Fitting a minibinder to a helix-turn-helix protein

The site on this helix-turn-helix domain-containing protein from Micrococcaceae poses a mixed chemical problem. Its largely helical surface sets aromatic and aliphatic side chains beside charged arginines, so a binder must cover greasy patches while accommodating polar groups.

The target sequence: MLGVNALRTSILRYLALHPEGATSGAIGRDLDVDYRTVWRYLKEIETQGGVTSEQAEGKGQSDRWRVYKLNVDAREEAIQTYLKFLRGS

The starting binder, 69 residues long: MSLKEKIKEAFKKLQALKAEYKKNGTSTEEIFKQKNYIANLLGEKYGESAKKEFLFAADFYLADLMLQQ

Folding the sequences together gives this model.
Amino acid sequence: MLGVNALRTSILRYLALHPEGATSGAIGRDLDVDYRTVWRYLKEIETQGGVTSEQAEGKGQSDRWRVYKLNVDAREEAIQTYLKFLRGS
Amino acid sequence: MSLKEKIKEAFKKLQALKAEYKKNGTSTEEIFKQKNYIANLLGEKYGESAKKEFLFAADFYLADLMLQQ
Repeated sequence: MLGVNALRTSILRYLALHPEGATSGAIGRDLDVDYRTVWRYLKEIETQGGVTSEQAEGKGQSDRWRVYKLNVDAREEAIQTYLKFLRGS
Repeated sequence: MSLKEKIKEAFKKLQALKAEYKKNGTSTEEIFKQKNYIANLLGEKYGESAKKEFLFAADFYLADLMLQQ
């Protein structure tokens, strides 16, 4: 079913393919999704520790310029957690 | 069927859906549905915290699966 975590997974896949990072605008354009929707998911994922972000140098405080990257350590931990659930079931 | 057994069978079905996806490039819709079903069962058995932990972990796992296409 579209919309049930599909966008979250697509954003994480996108960032895995772009280790240099991306803004919510860039992700939105490439995934054909409203950048504000992408931004809200990125903030949620960041709060959970799945991504990190930095403000772009020389830009204002707008979140539009913030660059998000996949948190590689969090990704590894999450995969091990998934496997733990699989093995323990 | 006990809740433990339902969870075990649900993971078996998820593994089969993933294998079909890798083999034939089928739609991921059923994979996401099955993931949410497992999450609900885990929430029922172990509580909301376990459900959320599984869903977060599954996001990364499924993203990796999709990279292999």

The binder meets the site with three helices, the third making most of the contacts. Each variant puts one substitution into the best design so far and is compared with it. All structures and binding outcomes here are computed, and none has been measured.

What does M66→T do, near the end of the binder's third helix? Result: Predicted affinity falls sharply. Methionine rests against the target's T9 and R13, whereas the variant has no reliable docking arrangement. Short, branched threonine may lack the reach, and it favors helices less.

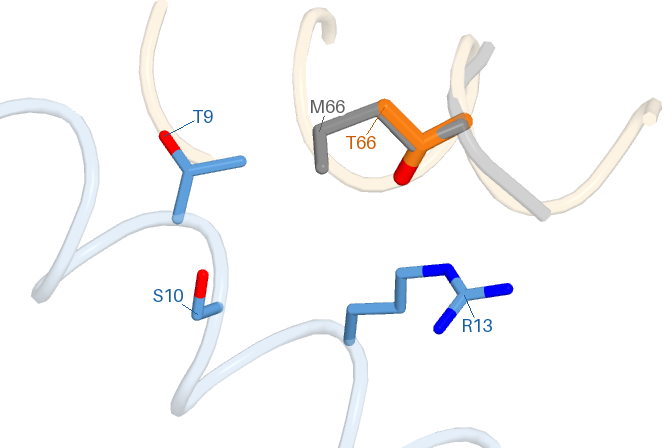
M66→T near target T9, S10 and R13, with the old side chain gray, the new one orange and target residues blue. Here and below, any dashes link polar atoms that lie close in one sampled model; some don't hold up in repeat predictions, and the text doesn't count them.

How does L67→Y fare next door? Result: It scores below the starting design. Leucine lies against the target's R13 and L17. With tyrosine the binder cannot be placed confidently, perhaps because a long, rigid ring fits this spot poorly.

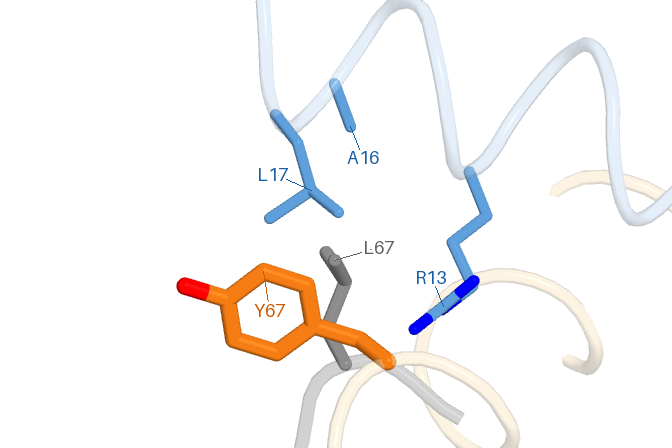
L67→Y beside target R13, A16 and L17.

What about L42→F, in the second helix? Result: A large drop in predicted affinity follows. Leucine contacts the target's F85, and the variant yields no dependable complex. Aromatic rings can pair well, but there may be too little room here.

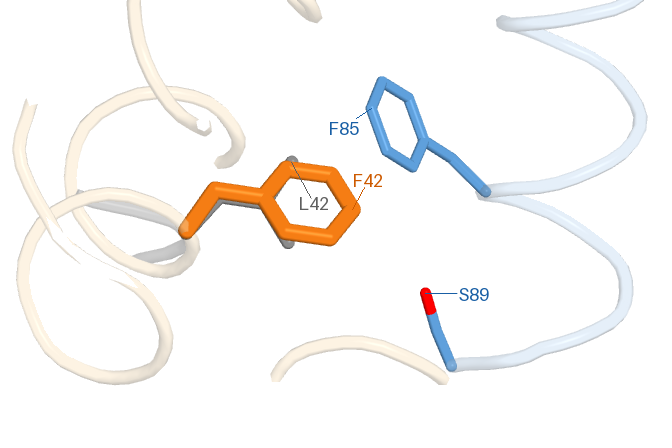
L42→F with target F85 and S89.

What comes of F54→P, within the third helix? Result: The variant scores far below the start. Phenylalanine sits against the target's Y82 and F85, while the proline version has no convincing binding mode. Proline removes the ring and a backbone hydrogen-bond donor, probably harming both packing and helix.

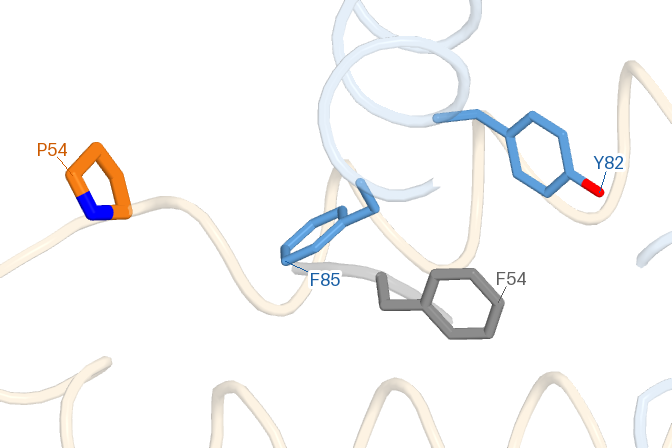
F54→P near target Y82 and F85, with the variant laid onto the earlier design's pose.

And A57→F, a turn further along? Result: Predicted affinity falls steeply. Alanine's methyl group nestles among the target's A78, T81 and Y82. The variant's placement is uncertain, and a plausible explanation is that a ring holds the helices apart.

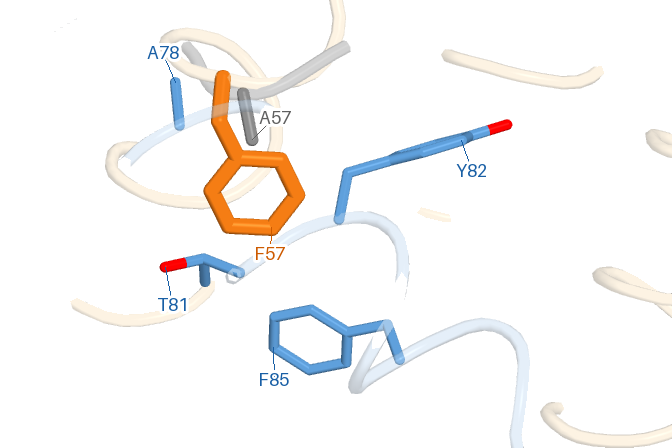
A57→F among target A78, T81, Y82 and F85.

What happens with D64→K, a charge reversal in the third helix? Result: Predicted affinity rises, and the substitution is kept. Aspartate forms a salt bridge with the target's R75, whereas lysine only grazes I79. Elsewhere, binder A63 gains contact with target T9, and binder L67 with target A16. The helix end may seat better, though the contacts don't fully explain why that outweighs a salt bridge.

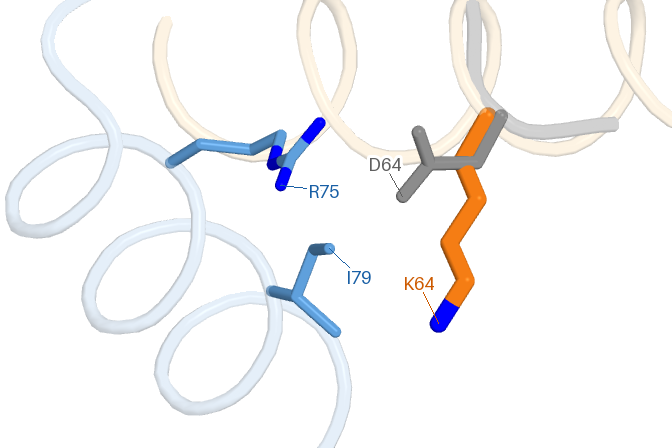
D64→K with target R75 and I79.

How does M66→Y compare? Result: It scores below the best design so far. In that design, methionine leans on the target's R13 and hydrogen-bonds to it through the backbone. Tyrosine trades both for contact with target T9, which binder A63 stops touching. Taken with the threonine variant, this suggests that a slender, flexible chain suits the position.

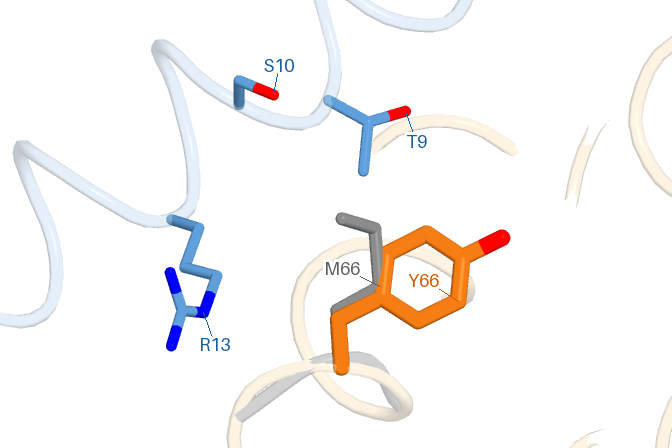
M66→Y beside target T9, S10 and R13.

What does F56→W bring to the middle of the third helix? Result: Predicted affinity rises substantially, and tryptophan is carried forward. It retains phenylalanine's contacts with the target's Q48 and G50 and also reaches I45, while binder F11 picks up target Y82. The broader ring probably covers more nonpolar surface, with glycine's lack of a side chain leaving room.

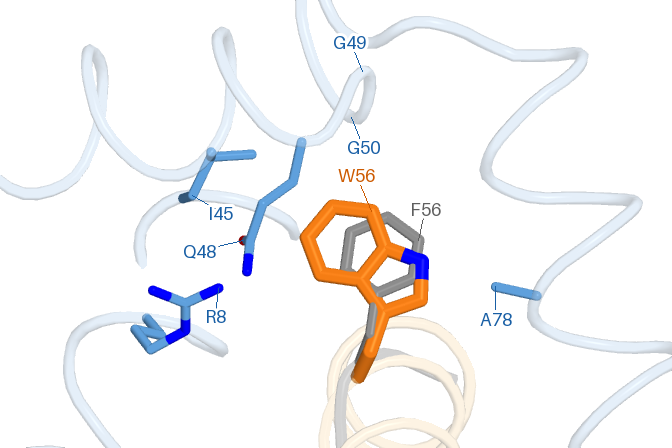
F56→W with target R8, I45, Q48, G49, G50 and A78.

What is the effect of F11→L, in the first helix? Result: This variant scores well below the best design so far. Phenylalanine spans the target's Y82, F85, L86 and S89, but leucine merely brushes F85 and L86. Binder A57 also loses target A78. Being hydrophobic seems insufficient here without the ring's breadth.

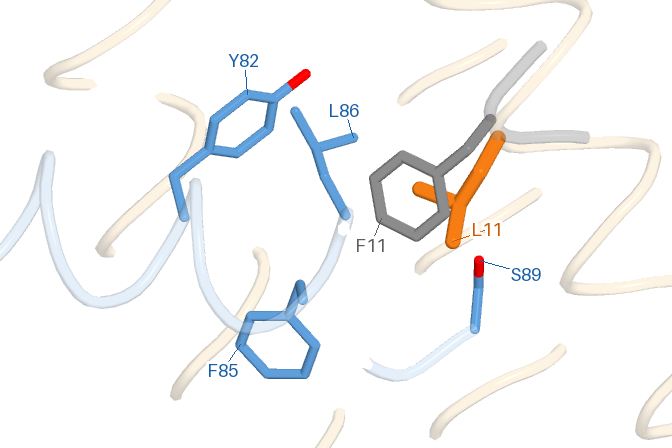
F11→L against target Y82, F85, L86 and S89.

Where does E53→H, early in the third helix, lead? Result: Predicted affinity falls a long way. Glutamate lies along the target's T81 and F85, and histidine keeps only T81. The lost packing could matter, as could the lost negative charge.

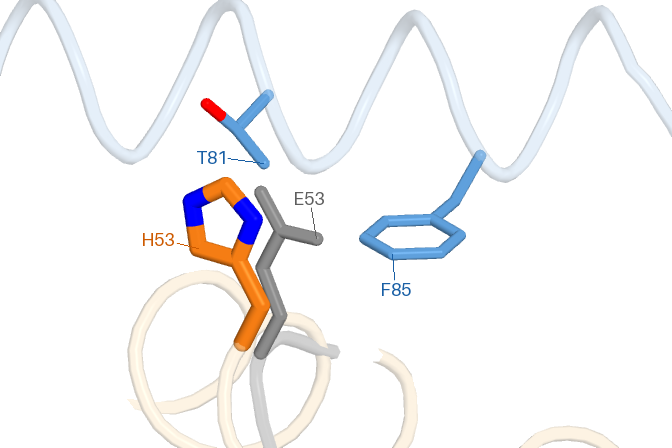
E53→H beside target T81 and F85.

How about A50→G, a turn earlier? Result: The loss in predicted affinity is large. Alanine hardly meets the target's F85, yet the variant has no trustworthy bound arrangement. So faint a contact explains little, and glycine may instead loosen the helix.

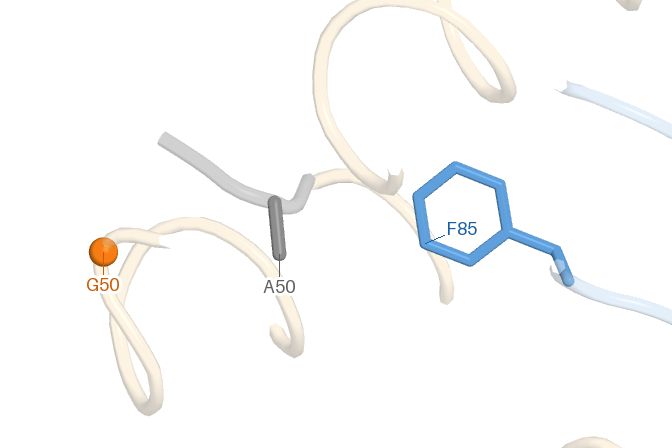
A50→G near target F85, with the variant laid onto the earlier design's pose.

What does A57→K do? Result: It scores far below the best design so far. Alanine's snug fit against the target's A78, T81 and Y82 gives way to an unresolved binding mode. Lysine and phenylalanine differ chemically but are both much larger than alanine, which points to limited space.

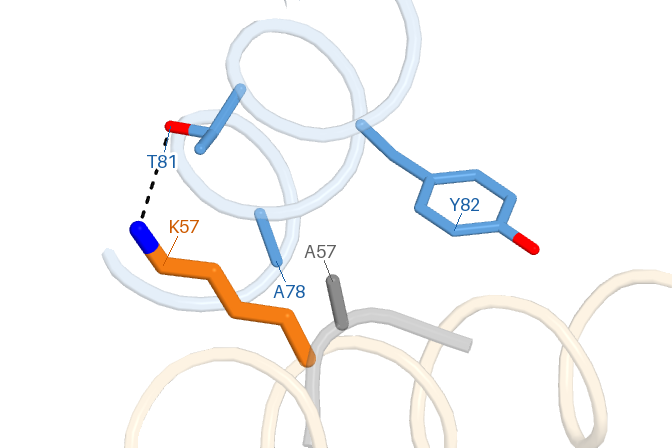
A57→K among target A78, T81 and Y82.

How does L42→V fare in the second helix? Result: Predicted affinity rises, so valine stays. Like leucine, it touches the target's F85, and elsewhere binder M66 loses contact with target T9. These contacts don't account for the gain, although the phenylalanine result also hints that less bulk fits better.

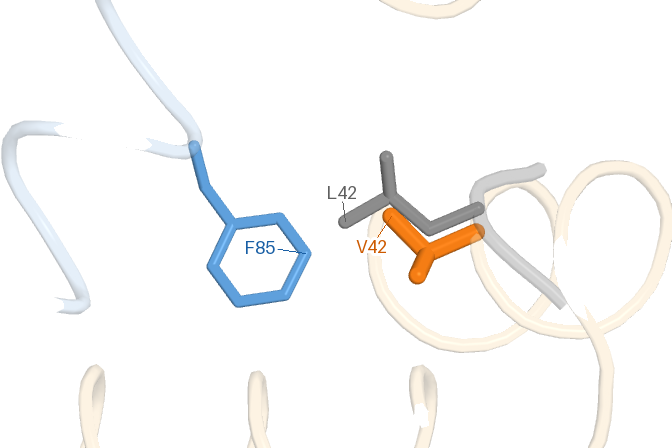
L42→V next to target F85.

What follows from F32→H, in the same helix? Result: Predicted affinity drops heavily. Histidine keeps phenylalanine's contacts with the target's A6 and T9 and adds N5. Binder D59, Y61 and M66 gain packing against target T9, I79 and R13, respectively. However, D59 loses its hydrogen bond to T9, and binder K8 and F11 leave target S89. Those losses, or burial of a more polar ring, may outweigh the additions.

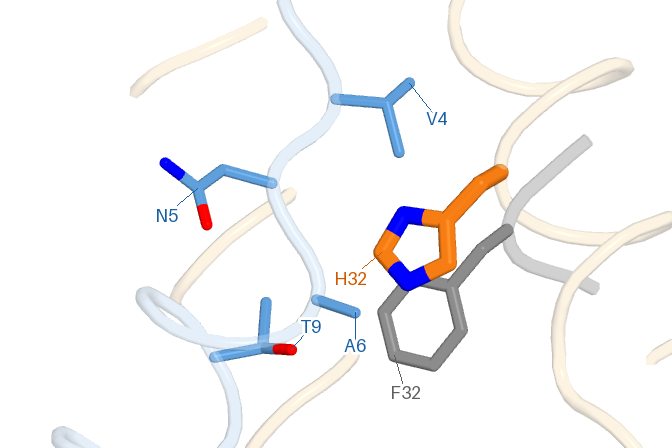
F32→H with target V4, N5, A6 and T9.

And E53→L, in the third helix? Result: The variant scores far below the best design so far. Glutamate's packing on the target's T81 and F85 is replaced by no clear docking at all. A greasier side chain seems no substitute, even beside an aromatic ring.

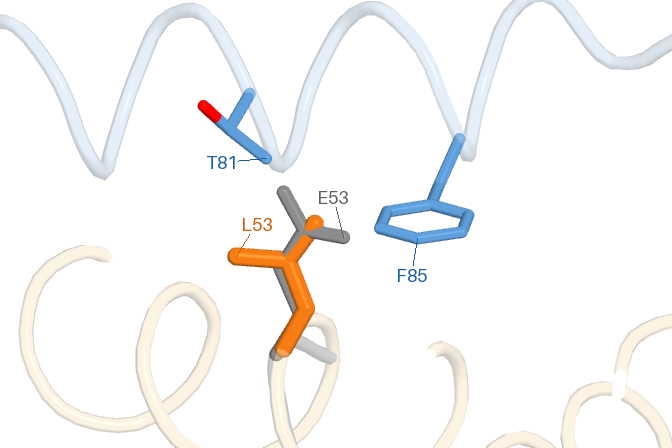
E53→L near target T81 and F85.

What does L14→Y change in the first helix? Result: Predicted affinity falls sharply. Leucine only skims the target's Y82, and the tyrosine variant cannot be positioned with confidence. The larger ring might crowd the interface or the binder's own core.

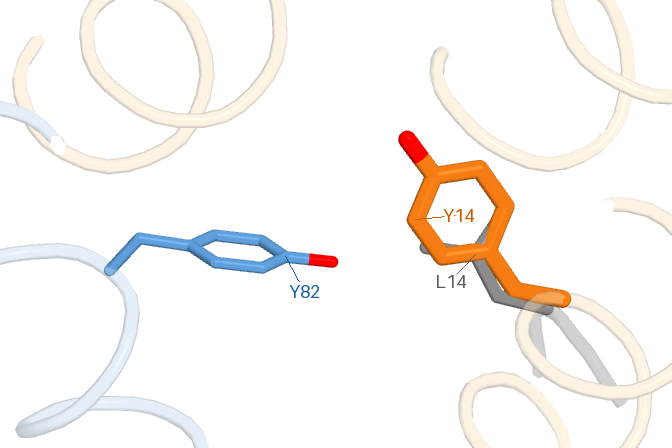
L14→Y beside target Y82.

How does E53→K, in the third helix, turn out? Result: It lands far below the best design so far. Lysine preserves glutamate's contacts with the target's T81 and F85. Binder F32 gains target N5 and binder M66 gains target T9 and R13, but binder D59 loses its hydrogen bond to T9. Histidine, leucine and lysine all remove the negative charge, so that may be what matters, although glutamate shows no salt bridge to the target.

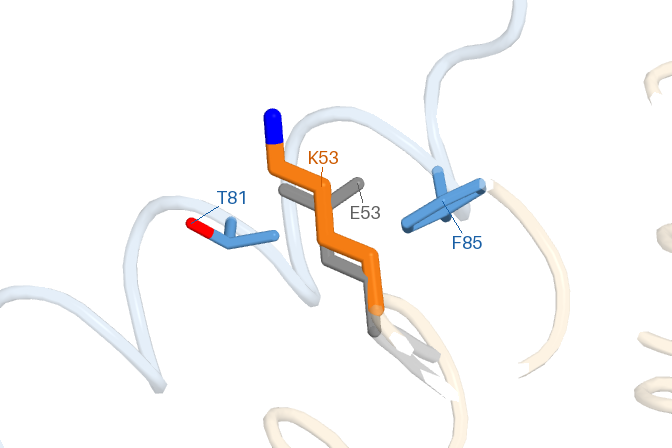
E53→K with target T81 and F85.

The best design overall carries L42→V + F56→W + D64→K. Its predicted affinity is far above that of the start, and its interface is modelled with confidence.

The final sequence: MSLKEKIKEAFKKLQALKAEYKKNGTSTEEIFKQKNYIANLVGEKYGESAKKEFLWAADFYLAKLMLQQ

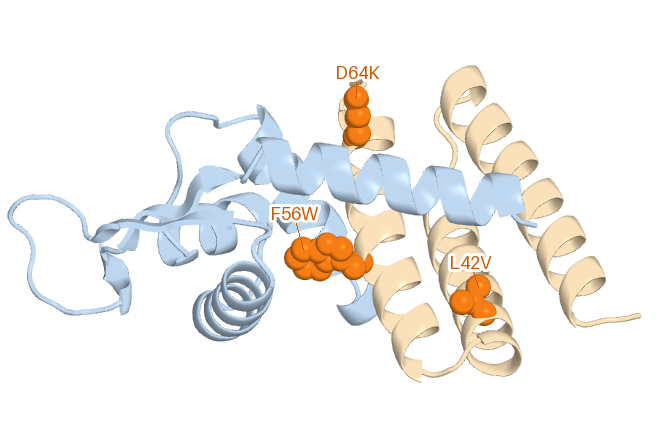
The whole final complex, with the target pale blue, the binder pale orange and side chains that differ from the start as orange spheres.

For this target, the predictions favor broad rings where there is surface to cover: binder F11 and F54 on the patch around target Y82 and F85, W56 over target I45, Q48 and G50, and F32 on target A6 and T9. They favor compact side chains nearby, with alanine at binder positions 50 and 57 and valine at 42. Binder L14 is preferred to tyrosine, as are M66 and L67 by target R13.

Among charged binder residues, the predictions favor glutamate at 53 and lysine over aspartate at 64, despite the forfeited salt bridge. Binder D59 bonds to target R8 and T9, and binder F60 lies against target L12, G50, R75 and A78, though no variant tests either position. The changes to avoid are extra bulk at 42 or 57, smaller or more polar replacements for the rings, and proline or glycine in the third helix.